An arginine near the very end of the chain marks this site on the target, a bacterial transposase family protein. The site also takes in charged strand residues and a nonpolar patch of valine, proline and leucine.

Target sequence: MGTRLPRHLVDYARFELDVGVRCARCDRLAVFDPADVLKHFTAKRWPTTIPLTPEPFRCRCGSREVRTVAVPVVLRPQPLPAPRLLLTPIYTQEPRR

The starting design, a helical minibinder of 63 residues: SDKRRAIYDFLFDEGKFLVDKFGKEEGIKIARKKFARIEKNVSEEDKEVVREAFRDFLAWVNS

Here is the predicted structure of the unmutated complex.
């Protein structure tokens, strides 16, 4: 116990975690800045407790079967693209890479 | 610390995911390359937890 992560999205930045969204169909991992996710969920008045609603997350393969994974910030590749205003991942990982 | 624990847990779980998805031999091959890349790219203070996670993952998959 204690190896699992904050139950609330607001604490992710404090624990230096990103929001990962893993597709159950194609296993792609899309990683989001928690501030962007928090802003979006707050604007939609969705709960910010973990697990997050999958509503805004759709894999490029078309699947909505996704799960959240806490991803340490230290794993961000360099360089990162500039953030967009919309909910956009800061990076994506293919399962084999 | 909580940060080192989070790194360990993510990496161990990633290794387990890779073996579950691609089978033992291919999963280990992918994990070895991925963990090596991560180790190269993290700060010196974090490299040991990456090595530890991979060592423990290998021990687990071979148990």
């Amino acid at each position: 116990m204690g190896t699992r992560l904050p139950r609330h999205l607001v604490d992710y930045a404090r624990f230096e975690l990103d929001v990962g969204v893993r597709c159950a169909r194609c296993d792609r991992l899309a990683v989001f800045d928690p501030a962007d996710v928090l802003k979006h969920f707050t604007a939609k008045r969705w709960p910010t407790t973990i697990p997050l609603t999958p509503e805004p997350f759709r894999c490029r393969c078309g699947s909505r079967e996704v799960r959240t994974v806490a991803v340490p910030v230290v794993l961000r590749p360099q360089p990162l693209p500039a953030p967009r205003l919309l909910l956009t991942p800061i990076y994506t990982q293919e399962p084999r890479r | 610390s909580d940060k080192r624990r989070a790194i360990y847990d993510f990496l161990f779980d990633e290794g387990k995911f890779l073996v579950d998805k691609f089978g033992k031999e291919e999963g280990i091959k992918i994990a070895r390359k991925k963990f090596a890349r991560i180790e190269k790219n993290v700060s010196e203070e974090d490299k040991e937890v990456v090595r530890e996670a991979f060592r423990d993952f290998l021990a687990w998959v071979n148990s």

That arginine, target Arg96, initially pairs with binder Glu26, while binder Ile7 and Phe10 cover the nonpolar patch. All mutations below are in the binder. Structures and binding outcomes alike are computer predictions, not measurements.

Which better describes the variant with tyrosine in place of Phe22 and arginine in place of Lys29: a stronger binder than the start, or a weaker one? A weaker one, by prediction. Phe22 rests against target Pro95 and Arg96, while Lys29 has no steady partner. The variant cannot be placed reliably, so its contacts offer no explanation.

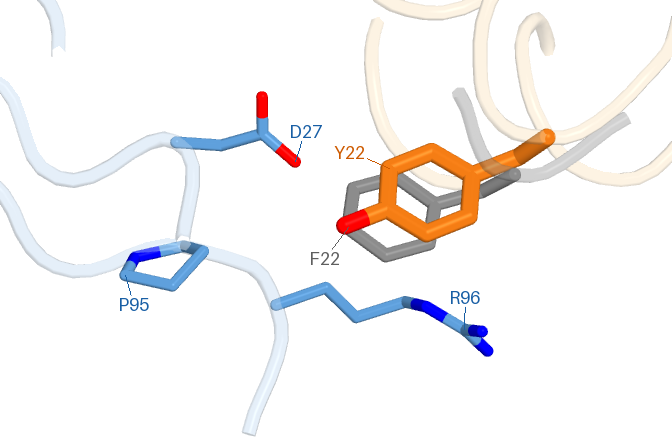
Tyrosine in place of Phe22 near target Asp27, Pro95 and Arg96, with the old side chain gray, the new one orange and target residues blue. Each close-up shows one of several predicted models, with close polar atoms joined by dashes; the discussion ignores those that don't recur across predictions.

With isoleucine in place of Phe22, would you call the result a stronger or weaker binder? Weaker, as modelled, and again with no trustworthy pose. A branched side chain may fit target Pro95 and Arg96 less well than a flat ring.

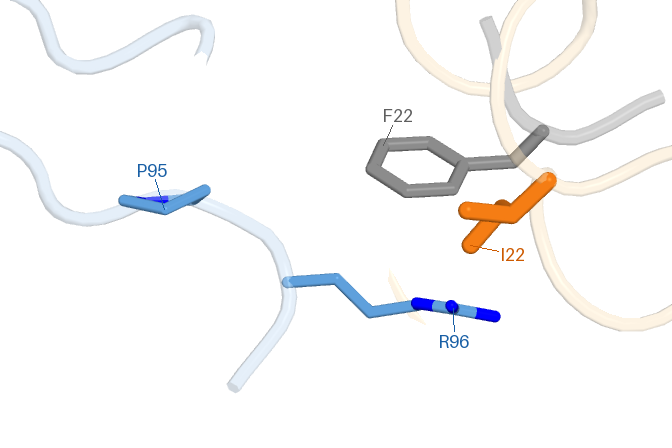
Isoleucine in place of Phe22, with target Pro95 and Arg96.

With arginine in place of both Lys21 and Lys29, does the binder bind more or less avidly? Apparently neither; predicted binding looks unchanged. Arg21 keeps the positive charge and the salt bridge to target Asp27, and position 29 still has no steady partner.

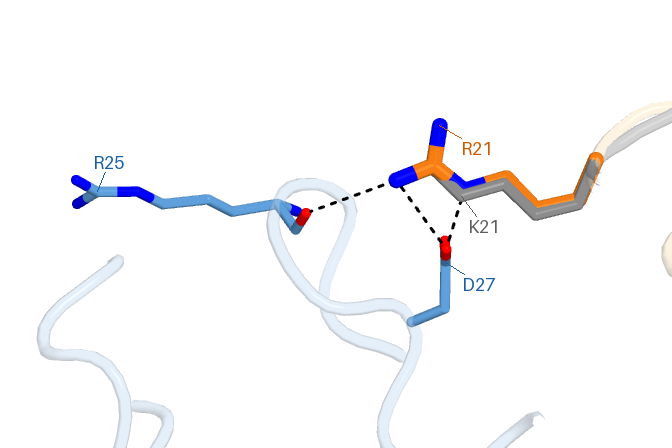
Arginine in place of Lys21, with target Arg25 and Asp27.

Does leucine in place of Phe17, with valine in place of Arg37, reduce affinity? Yes, computed affinity decreases. Phe17 lies against target Arg22, Asp27 and Pro95, whereas the smaller leucine only grazes target Arg22 and Arg67. Valine gives up a hydrogen bond to the backbone of target Arg97, and binder Phe22 leaves target Pro95. Either mutation could be responsible.

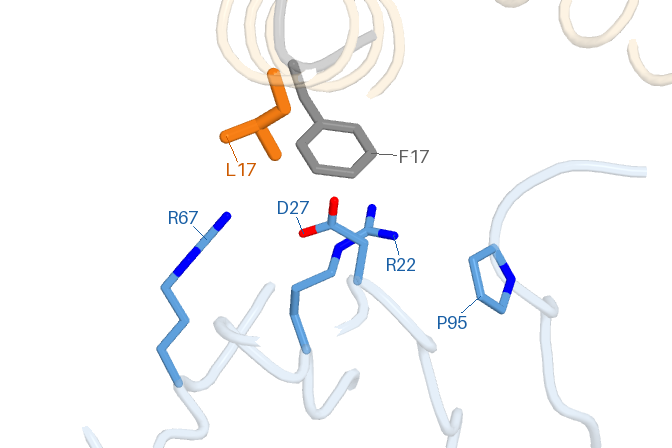
Leucine in place of Phe17, with target Arg22, Asp27, Arg67 and Pro95.

Would arginine in place of Lys21, alone, be worth keeping? Not especially; predicted binding barely changes. Either positive side chain pairs with target Asp27, and the start remains the current lead.

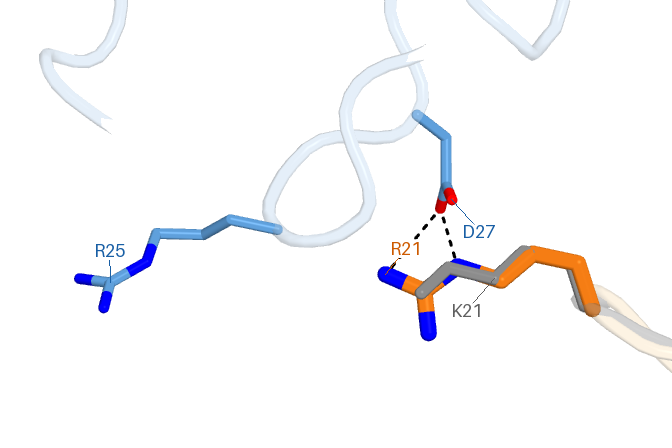
Arginine in place of Lys21, beside target Arg25 and Asp27.

Would ordering methionine in place of Lys3 give you a better binder? Yes, a better one is predicted. Lysine only brushes target Glu16, but methionine settles against it and target Pro72 and Val74, probably extending the cover over the nonpolar patch. Although binder Phe17 loses target Pro95, this variant becomes the current lead.

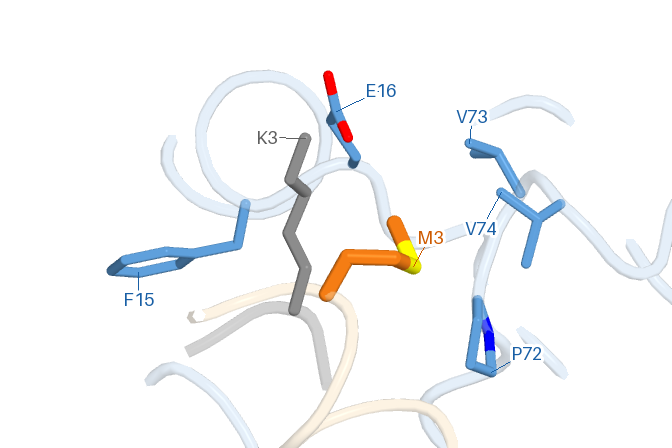
Methionine in place of Lys3, with target Phe15, Glu16, Pro72, Val73 and Val74.

Is the variant with glutamate in place of Phe10 a stronger binder than the current lead, or a weaker one? A far weaker one, by prediction, with no reliable pose. Phe10 nestles among target Val69, Val71, Pro72 and Leu75. Glutamate would remove the ring and probably bury a charge among groups that cannot compensate for it.

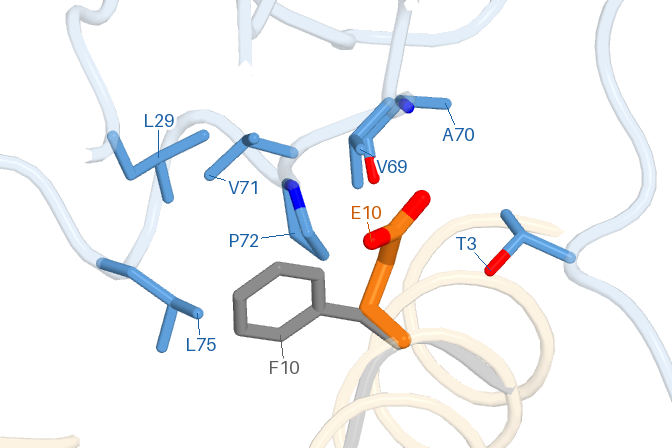
Glutamate in place of Phe10, laid onto the earlier pose, with target Val69, Val71, Pro72 and Leu75.

With tryptophan in place of Ile7, would you call the result stronger or weaker? Much weaker, as modelled. Isoleucine fits against target Pro72 and Val74, and the variant finds no dependable placement. Tryptophan is also hydrophobic, so its bulk is the likely problem.

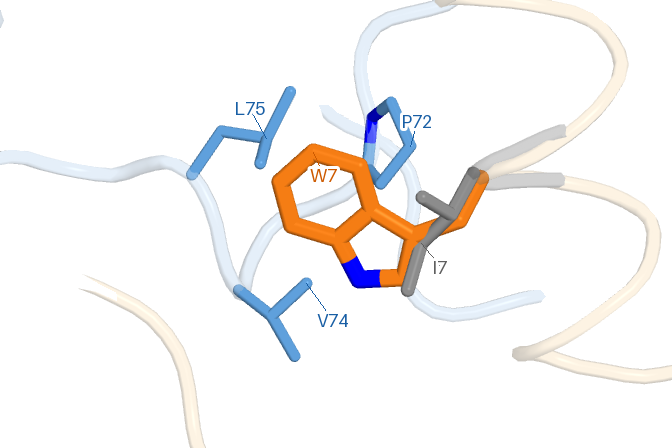
Tryptophan in place of Ile7, laid onto the earlier pose, with target Pro72, Val74 and Leu75.

With leucine in place of Val42 and asparagine in place of Asp46, does the binder bind more or less avidly? More avidly, the prediction suggests. Val42, in a loop, only skims target Val74 and Leu75, while the longer leucine sits against Val74. Asn46 drops aspartate's faint contact with that same valine. Better packing is a plausible cause, though neither mutation is tested alone. Both join the current lead.

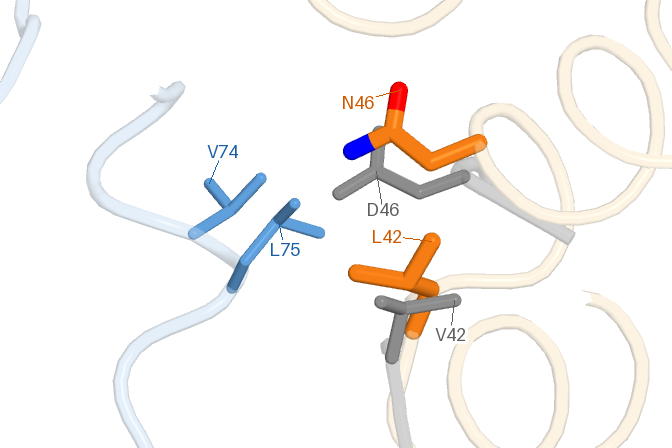
Leucine in place of Val42 and asparagine in place of Asp46, with target Val74 and Leu75.

Does combining glutamate in place of Met3, serine in place of Ala36, histidine in place of Arg37 and valine in place of Leu42 reduce affinity? Yes, computed affinity falls sharply. Glu3 still meets target Val74 but puts its negative charge near target Glu16. Val42 lets go of target Val74, binder Ile7 loses target Pro72, and neither Ser36 nor His37 holds a steady contact. Repulsion and lost packing may both contribute.

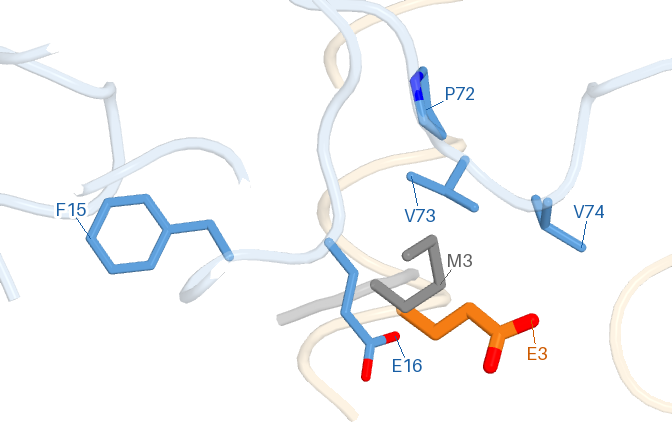
Glutamate in place of Met3, with target Phe15, Glu16, Pro72, Val73 and Val74.

Would arginine in place of both Lys21 and Lys29, tyrosine in place of Phe22 and glutamate in place of Lys34 be worth keeping together? Yes, predicted binding improves, and all four enter the current lead. The pose shifts. Arg21 trades the salt bridge with target Asp27 for hydrogen bonds to the backbone of target Ala24 and Arg25. Tyr22 leaves the phenylalanine's partners to hydrogen bond with target Asp27 and lie against target Arg97. Glu34 keeps a hydrogen bond to target Gln93 and adds contact with target Arg96, while Arg29 has no steady partner.

Elsewhere, binder Glu14 gains salt bridges to target Arg67 and Arg96, and binder Phe17 reaches target Arg67. Binder Glu26 loses its bridge to target Arg96, and binder Phe10 a contact with target Leu29. Since Tyr22 with Arg29 fares worse on the starting design, their value seems to depend on context.

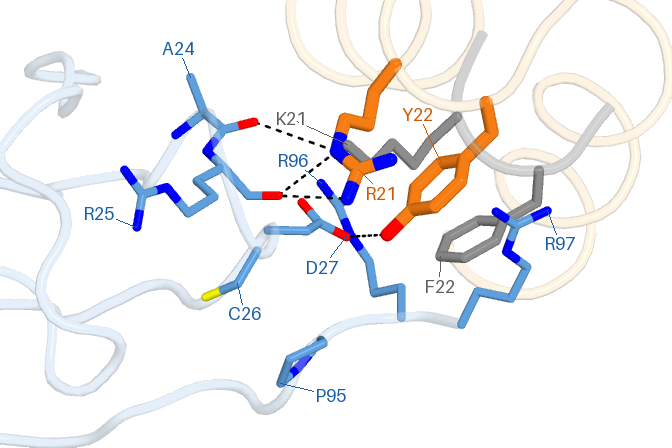
Tyrosine in place of Phe22 and arginine in place of Lys21, with target Ala24, Arg25, Asp27, Arg96 and Arg97.

Which better describes the variant with tryptophan in place of Phe17: stronger or weaker? Neither; it is predicted to bind equivalently. The larger ring keeps target Ala24 and Arg67 but loses target Arg22 and Asp27. Binder Arg5 gains target Met1 as binder Ile30 loses target Arg96, so the changes may offset one another. Phe17 stays.

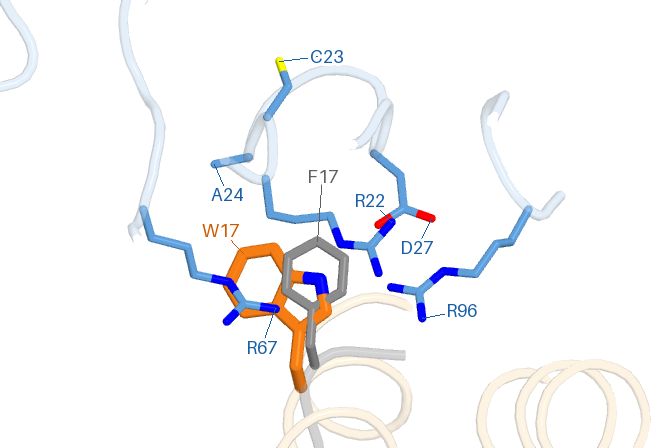
Tryptophan in place of Phe17, with target Arg22, Ala24, Asp27 and Arg67.

With asparagine in place of Leu18, would you expect a stronger or weaker binder? Weaker, as computed. Packing against target Arg96 gives way to a hydrogen bond, while binder Arg21 and Glu34 lose their bonds to target Arg25 and Gln93, respectively. Arginine has a hydrocarbon stem as well as a charged tip, which may explain why leucine suits it here.

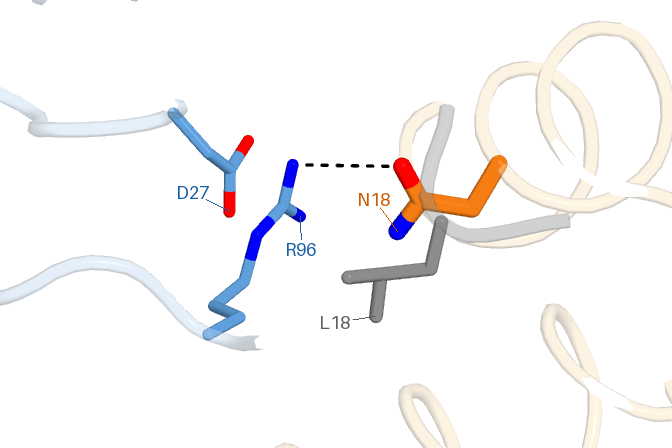
Asparagine in place of Leu18, with target Asp27 and Arg96.

With glutamine in place of Glu34, does the binder bind more or less avidly? Apparently neither; modelled binding looks unchanged. Glutamine keeps the hydrogen bond to target Gln93 but not the contact with target Arg96. Binder Glu14 loses its bridges to target Arg67 and Arg96, perhaps offset as binder Arg21 pairs with target Asp27 and binder Leu18 meets target Pro95. Glu34 stays.

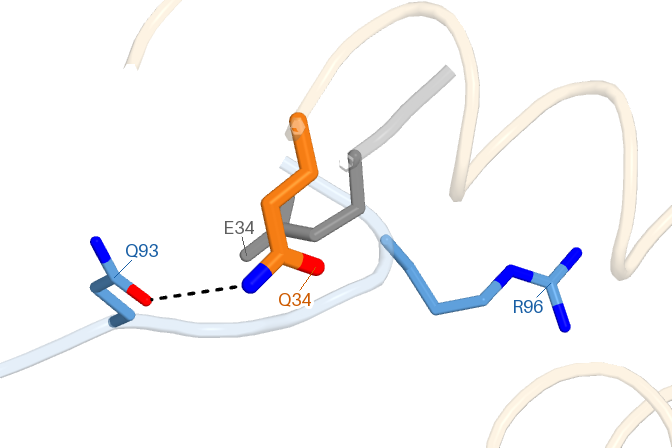
Glutamine in place of Glu34, with target Gln93 and Arg96.

Does combining tyrosine in place of Ala6, alanine in place of Leu18, asparagine in place of Arg21 and glutamine in place of Glu26 reduce affinity? Yes, predicted affinity decreases. Where alanine hardly reaches the target, Tyr6 meets target Phe15 and Leu17 and bonds to the backbone of target Arg4. Asn21 swaps arginine's backbone bonds for a hydrogen bond to target Asp27. However, Ala18 and Gln26 only graze target Arg96 and Arg97, respectively, and this loosened packing may outweigh the gains.

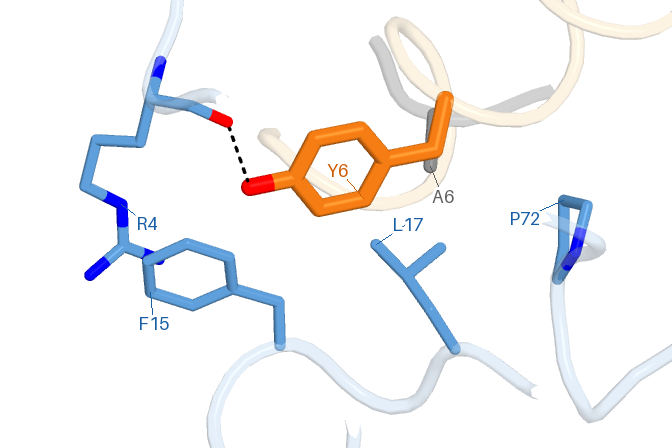
Tyrosine in place of Ala6, with target Arg4, Phe15, Leu17 and Pro72.

Would ordering lysine in place of Arg21 give you a better binder? No, an equivalent one is expected. Lysine also donates hydrogen bonds to the backbone of target Ala24 and Arg25. A new bond between binder Asp13 and target Thr3 brings no evident benefit, and Arg21 stays.

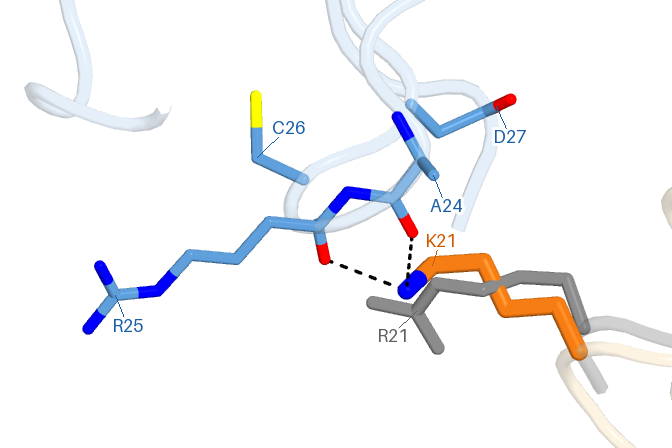
Lysine in place of Arg21, with target Ala24, Arg25, Cys26 and Asp27.

The best design carries Met3, Arg21, Tyr22, Arg29, Glu34, Leu42 and Asn46. It is predicted to bind far better than the start, with a confidently modelled interface.

Its sequence: SDMRRAIYDFLFDEGKFLVDRYGKEEGIRIARKEFARIEKNLSEENKEVVREAFRDFLAWVNS

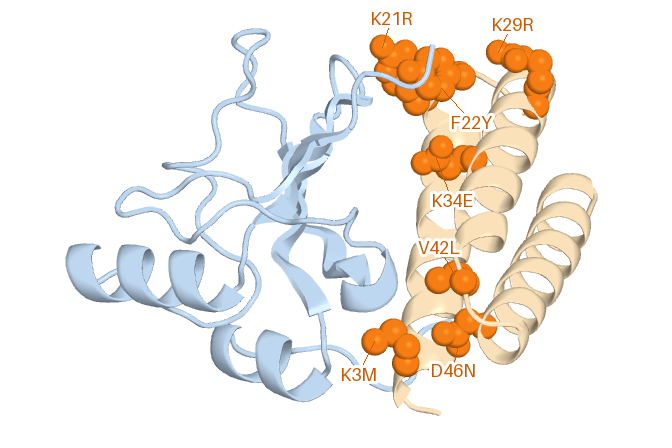
The final complex, with the target pale blue, the binder pale orange and side chains that differ from the start as orange spheres.

The predictions favor a binder that covers the target's nonpolar patch around Pro72 and Val74 with well-sized hydrophobic side chains: Met3, Ile7, Phe10 and Leu42. Toward the target's charged strands and tail, they favor binder Glu14 among the arginines, an aromatic ring at position 17 and leucine at 18 against target Arg96. Binder position 21 takes lysine or arginine, and 34 takes glutamate or glutamine, while Tyr22 is favored only with its accompanying mutations. The predictions argue against glutamate at 10, tryptophan at 7, isoleucine at 22 and asparagine at 18, and, less directly, against a negative charge at 3 beside target Glu16.